# Designing a minibinder against a CRM domain

An arginine projects from a helix near the start of our target, a CRM domain-containing protein. Other positively charged side chains surround it, and an isoleucine on a nearby strand offers a patch of hydrophobic surface.

The target sequence: MLTGKQKRFLRAEAHHLTPIFQVGKGGVNENMITQIKEALEVRELIKVAILQNNNDDKHQVAEDLAAGAGAELVQLIGHTVVLYKESRENKTIKLP

The starting design, a 64-residue minibinder with two helices: SPEEAFAYYQERLLERAVARLERRAARGEISPEEAERLQDEADRRFEQDVEDFRRFLEEFFRQQ

Backbone model:
Amino acid sequence: MLTGKQKRFLRAEAHHLTPIFQVGKGGVNENMITQIKEALEVRELIKVAILQNNNDDKHQVAEDLAAGAGAELVQLIGHTVVLYKESRENKTIKLP
Amino acid sequence: SPEEAFAYYQERLLERAVARLERRAARGEISPEEAERLQDEADRRFEQDVEDFRRFLEEFFRQQ
């Protein structure tokens, strides 16, 4: 569980990130979750975009992504989800 | 988007509020424990304000 200070830090770190995954009308699936897990192991902090053709509840999509990847949901604003997970092999982000 | 702009603005206000609390604690004006409690309250207010604005936009555009 992230502290308030850690969330504030991660939100600031995430501002310059560009989404590397898009969730379309197919929604969240296992192949996407596998790719997200792999990306988090390398990057620890990523953005995912929910495309306009997705009709699911955005909060549910964000929660499904976080739960499926075993990641912390840092932010959901507009159509953008920010996820964090500490890497096993490639620890880079030093949380306050 | 208006939601993203509002959240960005509110985040800047939150950062300033947190910095003020940290300075007050450093000067001994409040305890570190009270500063943390007030920062947690500020975090909750930030989250509520962003969510309230999102709901306002949904209601406004639904009525169009």

At the outset, the target's Arg8 lay against the binder's Leu14 and Val18 and formed a salt bridge with its Asp43. Further along, binder Glu4 and Ala7 rested on target Ile77.

Every structure and binding outcome here was computed, not measured. Each variant was made from the best design so far, the working design, and compared with it. All mutations were in the binder.

## 1. Position 27

The first mutation was arginine 27 to serine, at a helix 1 position with no lasting target contact. Predicted affinity stayed about the same. Serine made no contact either, and the mutation was not kept.

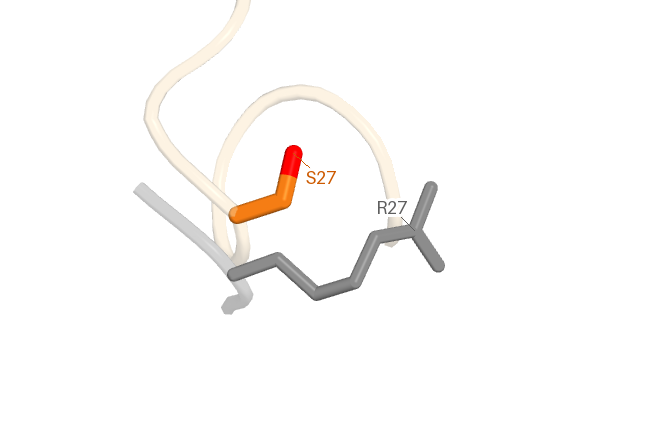
Arginine 27 to serine, with no target residue close enough to draw; close-ups show old side chains in gray, new ones in orange and target residues in blue. Each close-up shows one of several predicted models, with close polar atoms joined by dashes; the text follows the consensus of the predictions, so the two can differ.

## 2. Position 3

Glutamate 3 to aspartate shortened a helix 1 side chain that lay against the target's Gly78 and hydrogen-bonded to its backbone. There was no clear predicted gain or loss. Aspartate only grazed the target's Ile77 and Gly78, so the hydrogen bond seemed dispensable, at least with the charge preserved. Glu3 stayed.

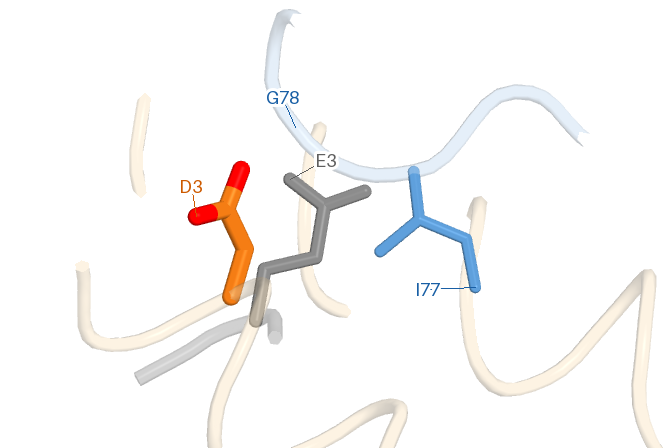
Glutamate 3 to aspartate, with target Ile77 and Gly78.

## 3. Position 39

On helix 2, glutamine 39 to leucine replaced a residue that just brushed the target's Arg8. Affinity was expected to hold steady, and the mutation was set aside. Leucine reached Arg8 no better, while binder Glu11 traded its salt bridge with target Arg11 for a hydrogen bond to target Gln75.

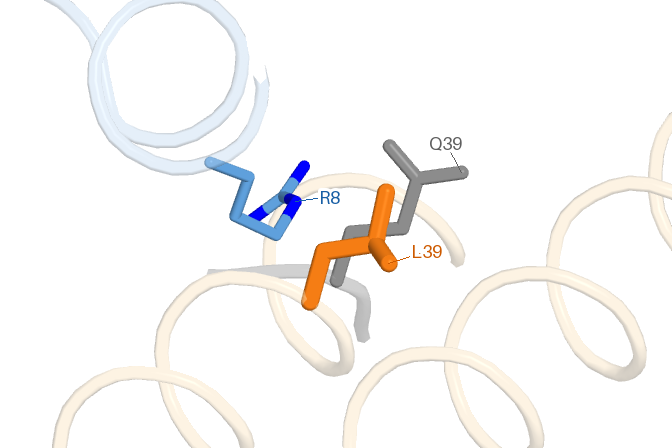
Glutamine 39 to leucine, with target Arg8.

## 4. Position 39

Glutamine 39 to glutamate put a negative charge on that same loose contact with the target's Arg8. The mutation was expected to enhance affinity and entered the working design. Glu39 formed a salt bridge with Arg8, although binder Glu11 lost a hydrogen bond to target His15. Glutamate is nearly the same shape as glutamine, and leucine had made no difference, so charge was the likely cause.

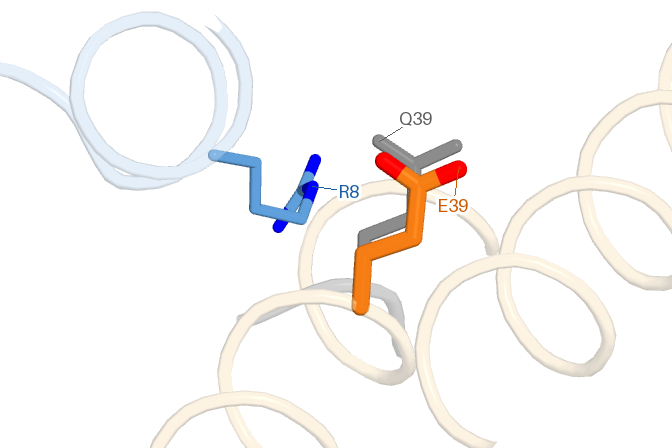
Glutamine 39 to glutamate, with target Arg8.

## 5. Positions 3, 11 and 50

This variant combined glutamate 3 to isoleucine, glutamate 11 to aspartate and valine 50 to alanine. Glu3 had touched the target's Ile77 and Gly78, Glu11 had paired with its Arg11, and Val50 had skimmed Ile77. A large predicted loss followed, and the variant was dropped. The binder could not be placed reliably on the target. Shortening the acid at 11 may have hurt, but so may either other mutation.

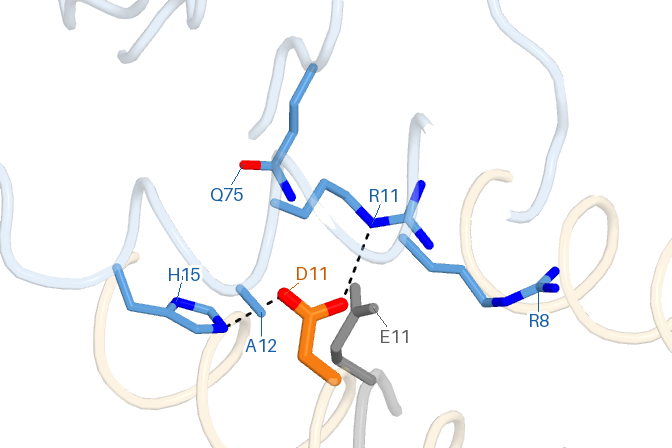
Glutamate 11 to aspartate, with target Arg8, Arg11, Ala12, His15 and Gln75.

## 6. Positions 4, 43 and 46

Next came glutamate 4 to glycine, aspartate 43 to serine and phenylalanine 46 to leucine. Glu4 had contacted the target's Ile77 and Thr80, Asp43 had bridged to its Arg8, and Phe46 had leaned on its Arg11. The set was expected to reduce affinity sharply and was discarded. No trustworthy complex emerged. Losing an acid, shrinking an aromatic side chain and putting flexible glycine in a helix were all plausible causes.

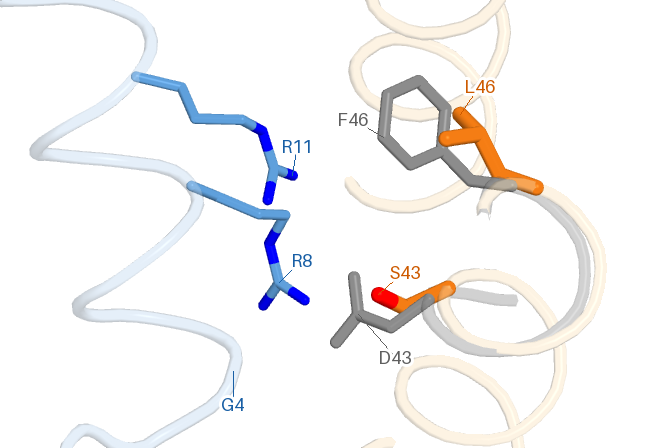
Aspartate 43 to serine and phenylalanine 46 to leucine, laid onto the earlier design's pose, with target Gly4, Arg8 and Arg11.

## 7. Position 40

Aspartate 40 to glutamate lengthened a helix 2 residue that had no stable target contact. It brought a predicted gain and was carried forward. Glu40 made no steady contact either, but binder Asp43 now settled against target Gly4. Glutamate suits helices better than aspartate does, so it may have helped indirectly by steadying this stretch.

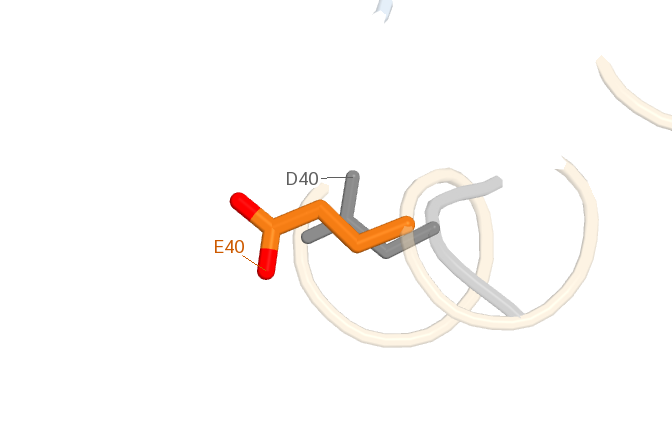
Aspartate 40 to glutamate, with no target residue close enough to draw.

## 8. Positions 18 and 43

Valine 18 to glutamate was paired with aspartate 43 to valine. Both original residues met the target's Arg8, Val18 through nonpolar contact and Asp43 through a salt bridge; Asp43 also touched target Gly4. The predicted loss was large, with no dependable binding arrangement, and neither mutation was kept. Swapping the nonpolar and acidic roles may have put each kind of chemistry beside an unsuitable part of the arginine.

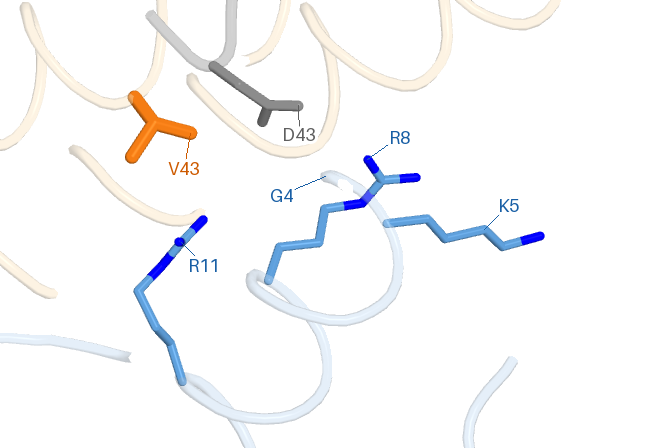
Aspartate 43 to valine, with target Gly4, Lys5, Arg8 and Arg11.

## 9. Positions 39, 43 and 58

The mutations were glutamate 39 to arginine, aspartate 43 to histidine and glutamate 58 to alanine. The first two residues had formed salt bridges with the target's Arg8, and the third had grazed its Lys58. Predicted affinity fell steeply, the binder's placement became uncertain, and the variant was rejected. Arg8 had lost its acidic partners and been offered a like charge, a probable but unisolated cause.

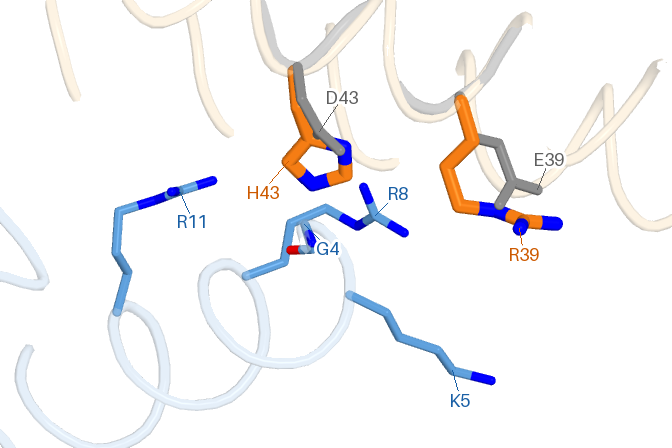
Aspartate 43 to histidine and glutamate 39 to arginine, laid onto the earlier design's pose, with target Gly4, Lys5, Arg8 and Arg11.

## 10. Positions 3 and 58

Glutamate 3 to lysine came with glutamate 58 to glutamine. Glu3 had sat against the target's Ile77 and Gly78, bonding to the latter's backbone, while Glu58 lightly touched target Lys58. Together they were expected to reduce affinity greatly, so both were dropped. No credible complex was found. Making the binder more positive probably suited this basic surface poorly.

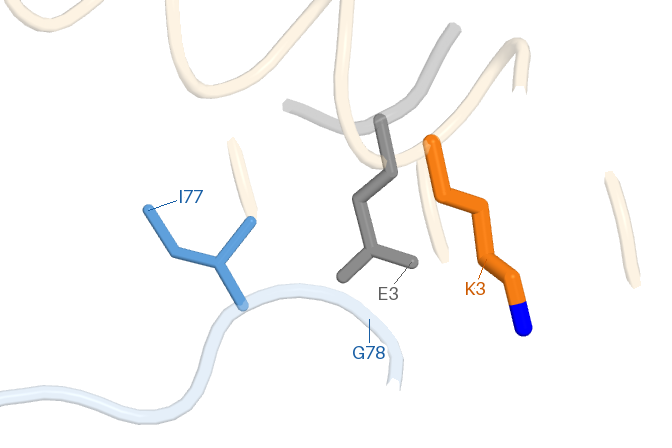
Glutamate 3 to lysine, with target Ile77 and Gly78.

## 11. Positions 24 and 54

This variant carried arginine 24 to methionine and arginine 54 to serine. Arg24 had no regular target contact, and Arg54 by now only brushed the target's His59. The pair gave a predicted gain and joined the working design. Met24 stayed off the interface, while Ser54 hydrogen-bonded to target Lys58. Binder Glu3 lost its bond to target Gly78, and binder Asp43 its contact with target Gly4. The new bond or the reduced positive charge could have helped; neither mutation was tested alone.

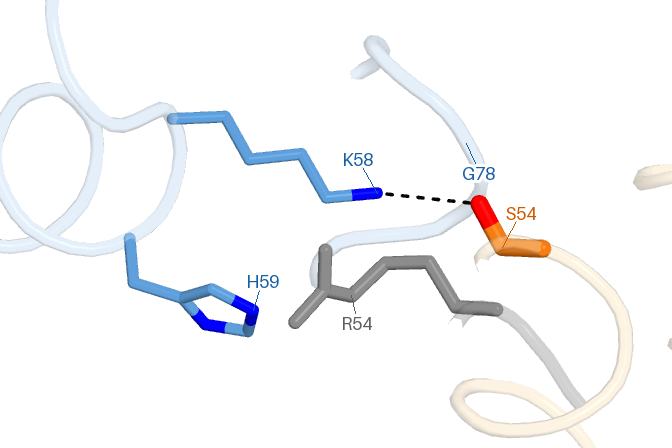
Arginine 54 to serine, with target Lys58, His59 and Gly78.

## 12. Positions 14 and 47

Leucine 14 to tyrosine was tried with glutamate 47 to methionine. Leu14 had rested on the target's Arg8, and Glu47 had lain at the fringe of its Lys7 and Arg11. The result was a large predicted loss without a reliable pose, and the working design stood. Tyrosine may have crowded Arg8, or the nearby positive charges may have missed the acid.

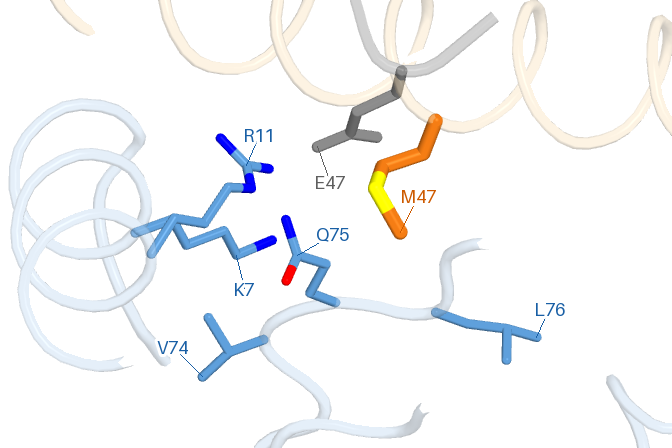
Glutamate 47 to methionine, with target Lys7, Arg11, Val74, Gln75 and Leu76.

## 13. Positions 39, 43 and 54

Glutamate 39 to alanine, aspartate 43 to glutamine and serine 54 to arginine were made together. Glu39 now only grazed the target's Arg8, Asp43 still bridged to it, and Ser54 bonded to target Lys58. Affinity was expected to drop heavily, and the variant was abandoned. Its position on the target could not be resolved. As in variant 9, removing the acids around Arg8 was a likely contributor.

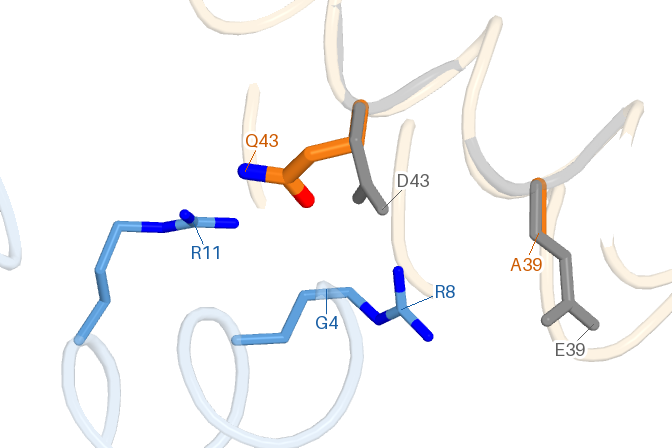
Aspartate 43 to glutamine and glutamate 39 to alanine, laid onto the earlier design's pose, with target Gly4, Arg8 and Arg11.

## 14. Positions 3, 18 and 46

Here the mutations were glutamate 3 to valine, valine 18 to aspartate and phenylalanine 46 to glutamate. The original residues had lain against the target's Gly78, Arg8 and Arg11, respectively. This produced a severe predicted loss and no convincing complex, so nothing was retained. The new acids may have been poor substitutes for nonpolar contact with the arginines, though the mutation at 3 clouded that reading.

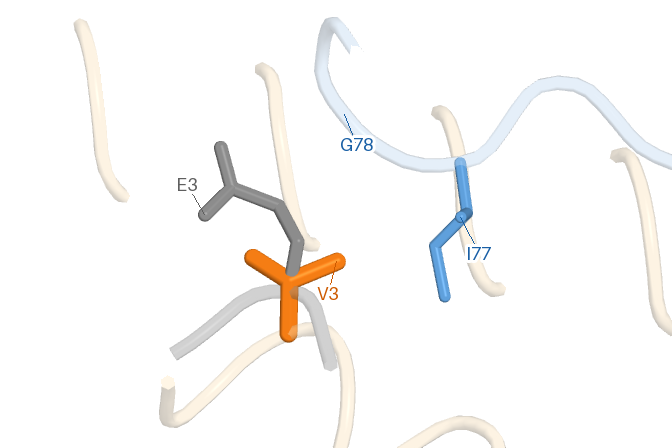
Glutamate 3 to valine, with target Ile77 and Gly78.

## 15. Position 3

Glutamate 3 to leucine, on its own, replaced the acid resting on the target's Gly78. It was expected to reduce affinity and was not kept. Leu3 and binder Val50 both settled against target Ile77, while binder Glu11 lost its close packing with target Arg11. Since aspartate had been tolerated, negative charge probably mattered more here than added hydrophobic contact.

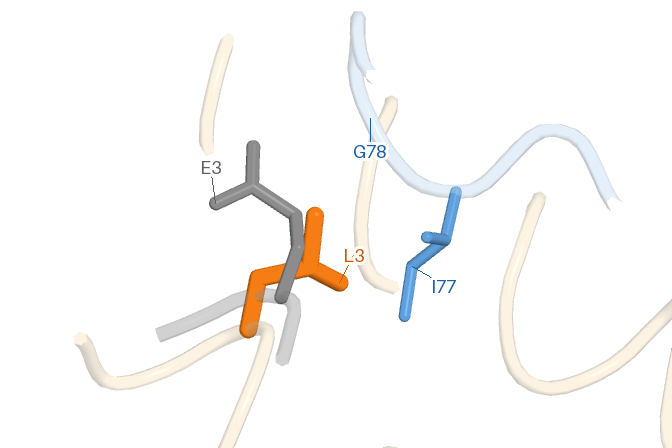
Glutamate 3 to leucine, with target Ile77 and Gly78.

## 16. Positions 22, 48 and 51

This variant brought together glutamate 22 to lysine, glutamine 48 to arginine and glutamate 51 to leucine. Only Glu51 had a steady target contact, a hydrogen bond to His59. The combination was expected to enhance affinity and became the working design.

Lys22 and Arg48 stayed clear of the target, and Leu51 just skimmed His59. Elsewhere, binder Glu3 gained a salt bridge with target Lys58 and recovered its bond to the Gly78 backbone, and binder Glu40 bonded to the backbone of target Gly4. Binder Glu11 lay less snugly against target Arg11. The mutated residues' own contacts did not explain the result; the binder may have seated itself slightly differently.

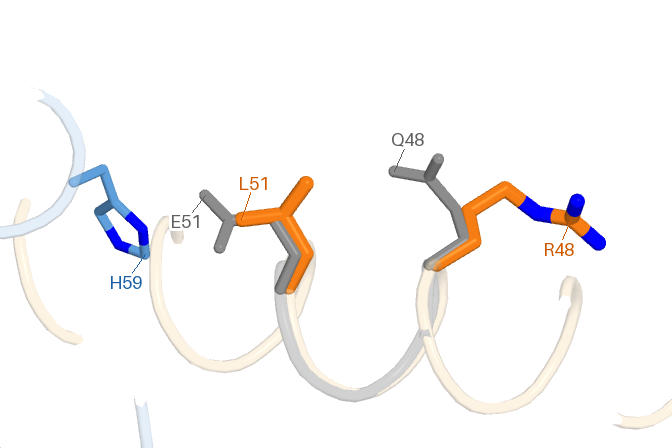
Glutamate 51 to leucine and glutamine 48 to arginine, with the old binder laid onto the new pose and target His59 drawn.

## 17. Position 11

Glutamate 11 to glutamine neutralized the side chain that formed a salt bridge with the target's Arg11. This single mutation caused a large predicted loss, and Glu11 stayed. Glutamine still lay against Arg11 and hydrogen-bonded to it and to the target's Arg8 backbone. However, binder Glu40, Asp43 and Ser54 lost hydrogen bonds to target Gly4, Lys5 and His59, respectively. The charge seemed to help seat the whole binder, even though variant 3 had tolerated losing the bridge itself.

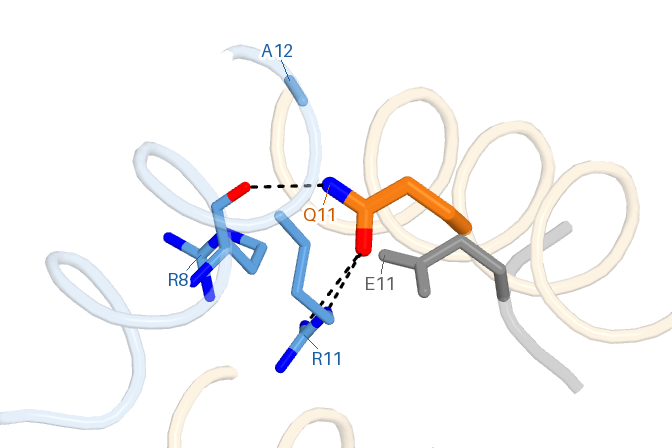
Glutamate 11 to glutamine, with target Arg8, Arg11 and Ala12.

## 18. Positions 33 and 58

Glutamate 33 to alanine accompanied glutamate 58 to aspartate. Glu33 made no lasting target contact, while Glu58 now lay against the target's Lys58 in a salt bridge. Predicted affinity was essentially unchanged, and the pair was left out. Asp58 hydrogen-bonded to target His59 but sat near the like charge of target Asp57, effects that may have offset each other.

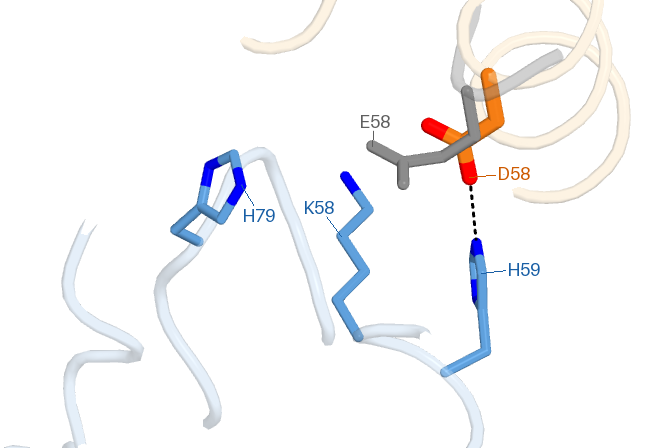
Glutamate 58 to aspartate, with target Lys58, His59 and His79.

## 19. Positions 44, 47 and 58

Arginine 44 to glutamine was combined with glutamate 47 to aspartate and glutamate 58 to aspartate. Arg44 had been off the interface, while Glu47 and Glu58 bridged to the target's Lys7 and Lys58. Neither a gain nor a loss was predicted, so the working design remained. Gln44 made no steady contact, Asp47 paired with both target Lys7 and Arg11, and Asp58 behaved as before. Both acidic positions apparently tolerated a shorter side chain.

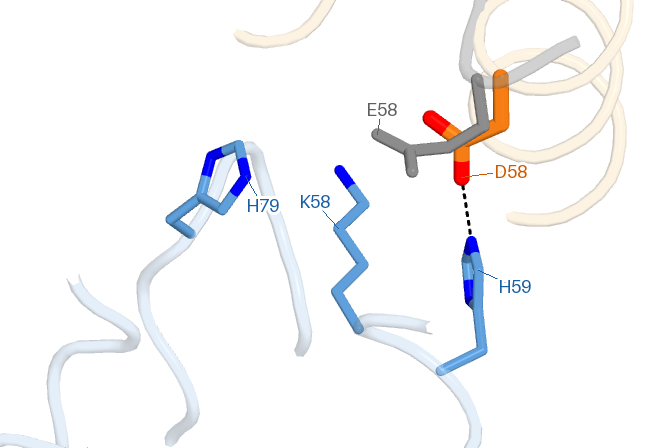
Glutamate 58 to aspartate, with target Lys58, His59 and His79.

## What this target wants

The best design overall was variant 16: SPEEAFAYYQERLLERAVARLKRMAARGEISPEEAERLEEEADRRFERDVLDFSRFLEEFFRQQ

It carried Lys22, Met24, Glu39, Glu40, Arg48, Leu51 and Ser54. Its modelled interface was confident, and its predicted gain over the starting design was large.

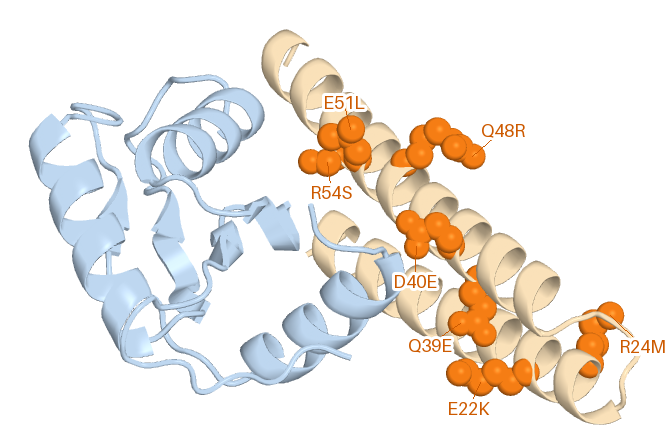
The final complex, with the target pale blue, the binder pale orange and side chains that differ from the start as orange spheres.

The predictions favored acids facing the target's positive charges. The clearest cases on the binder were Glu11 opposite target Arg11, Glu39 opposite target Arg8, and an acid at position 3, near target Gly78 and Lys58. Binder Asp43 also paired with Arg8; every variant replacing it had a large predicted loss, though always alongside other mutations. Either acid appeared acceptable at binder positions 47 and 58, which in the best design met target Lys7 and Lys58.

The favored designs also kept nonpolar contacts, with binder Leu14 and Val18 against target Arg8, Phe46 against target Arg11, and Ala7 against target Ile77, which binder Glu4 also touched. Glutamate was preferred to aspartate at binder position 40, and a small polar serine at 54 fitted beside target Lys58 and His59.

The predictions argued against neutralizing binder Glu11 or making position 3 hydrophobic. Less directly, they discouraged removing the acids around target Arg8, replacing the nonpolar contacts with acids, and adding positive charge at the interface, although it was tolerated away from the target.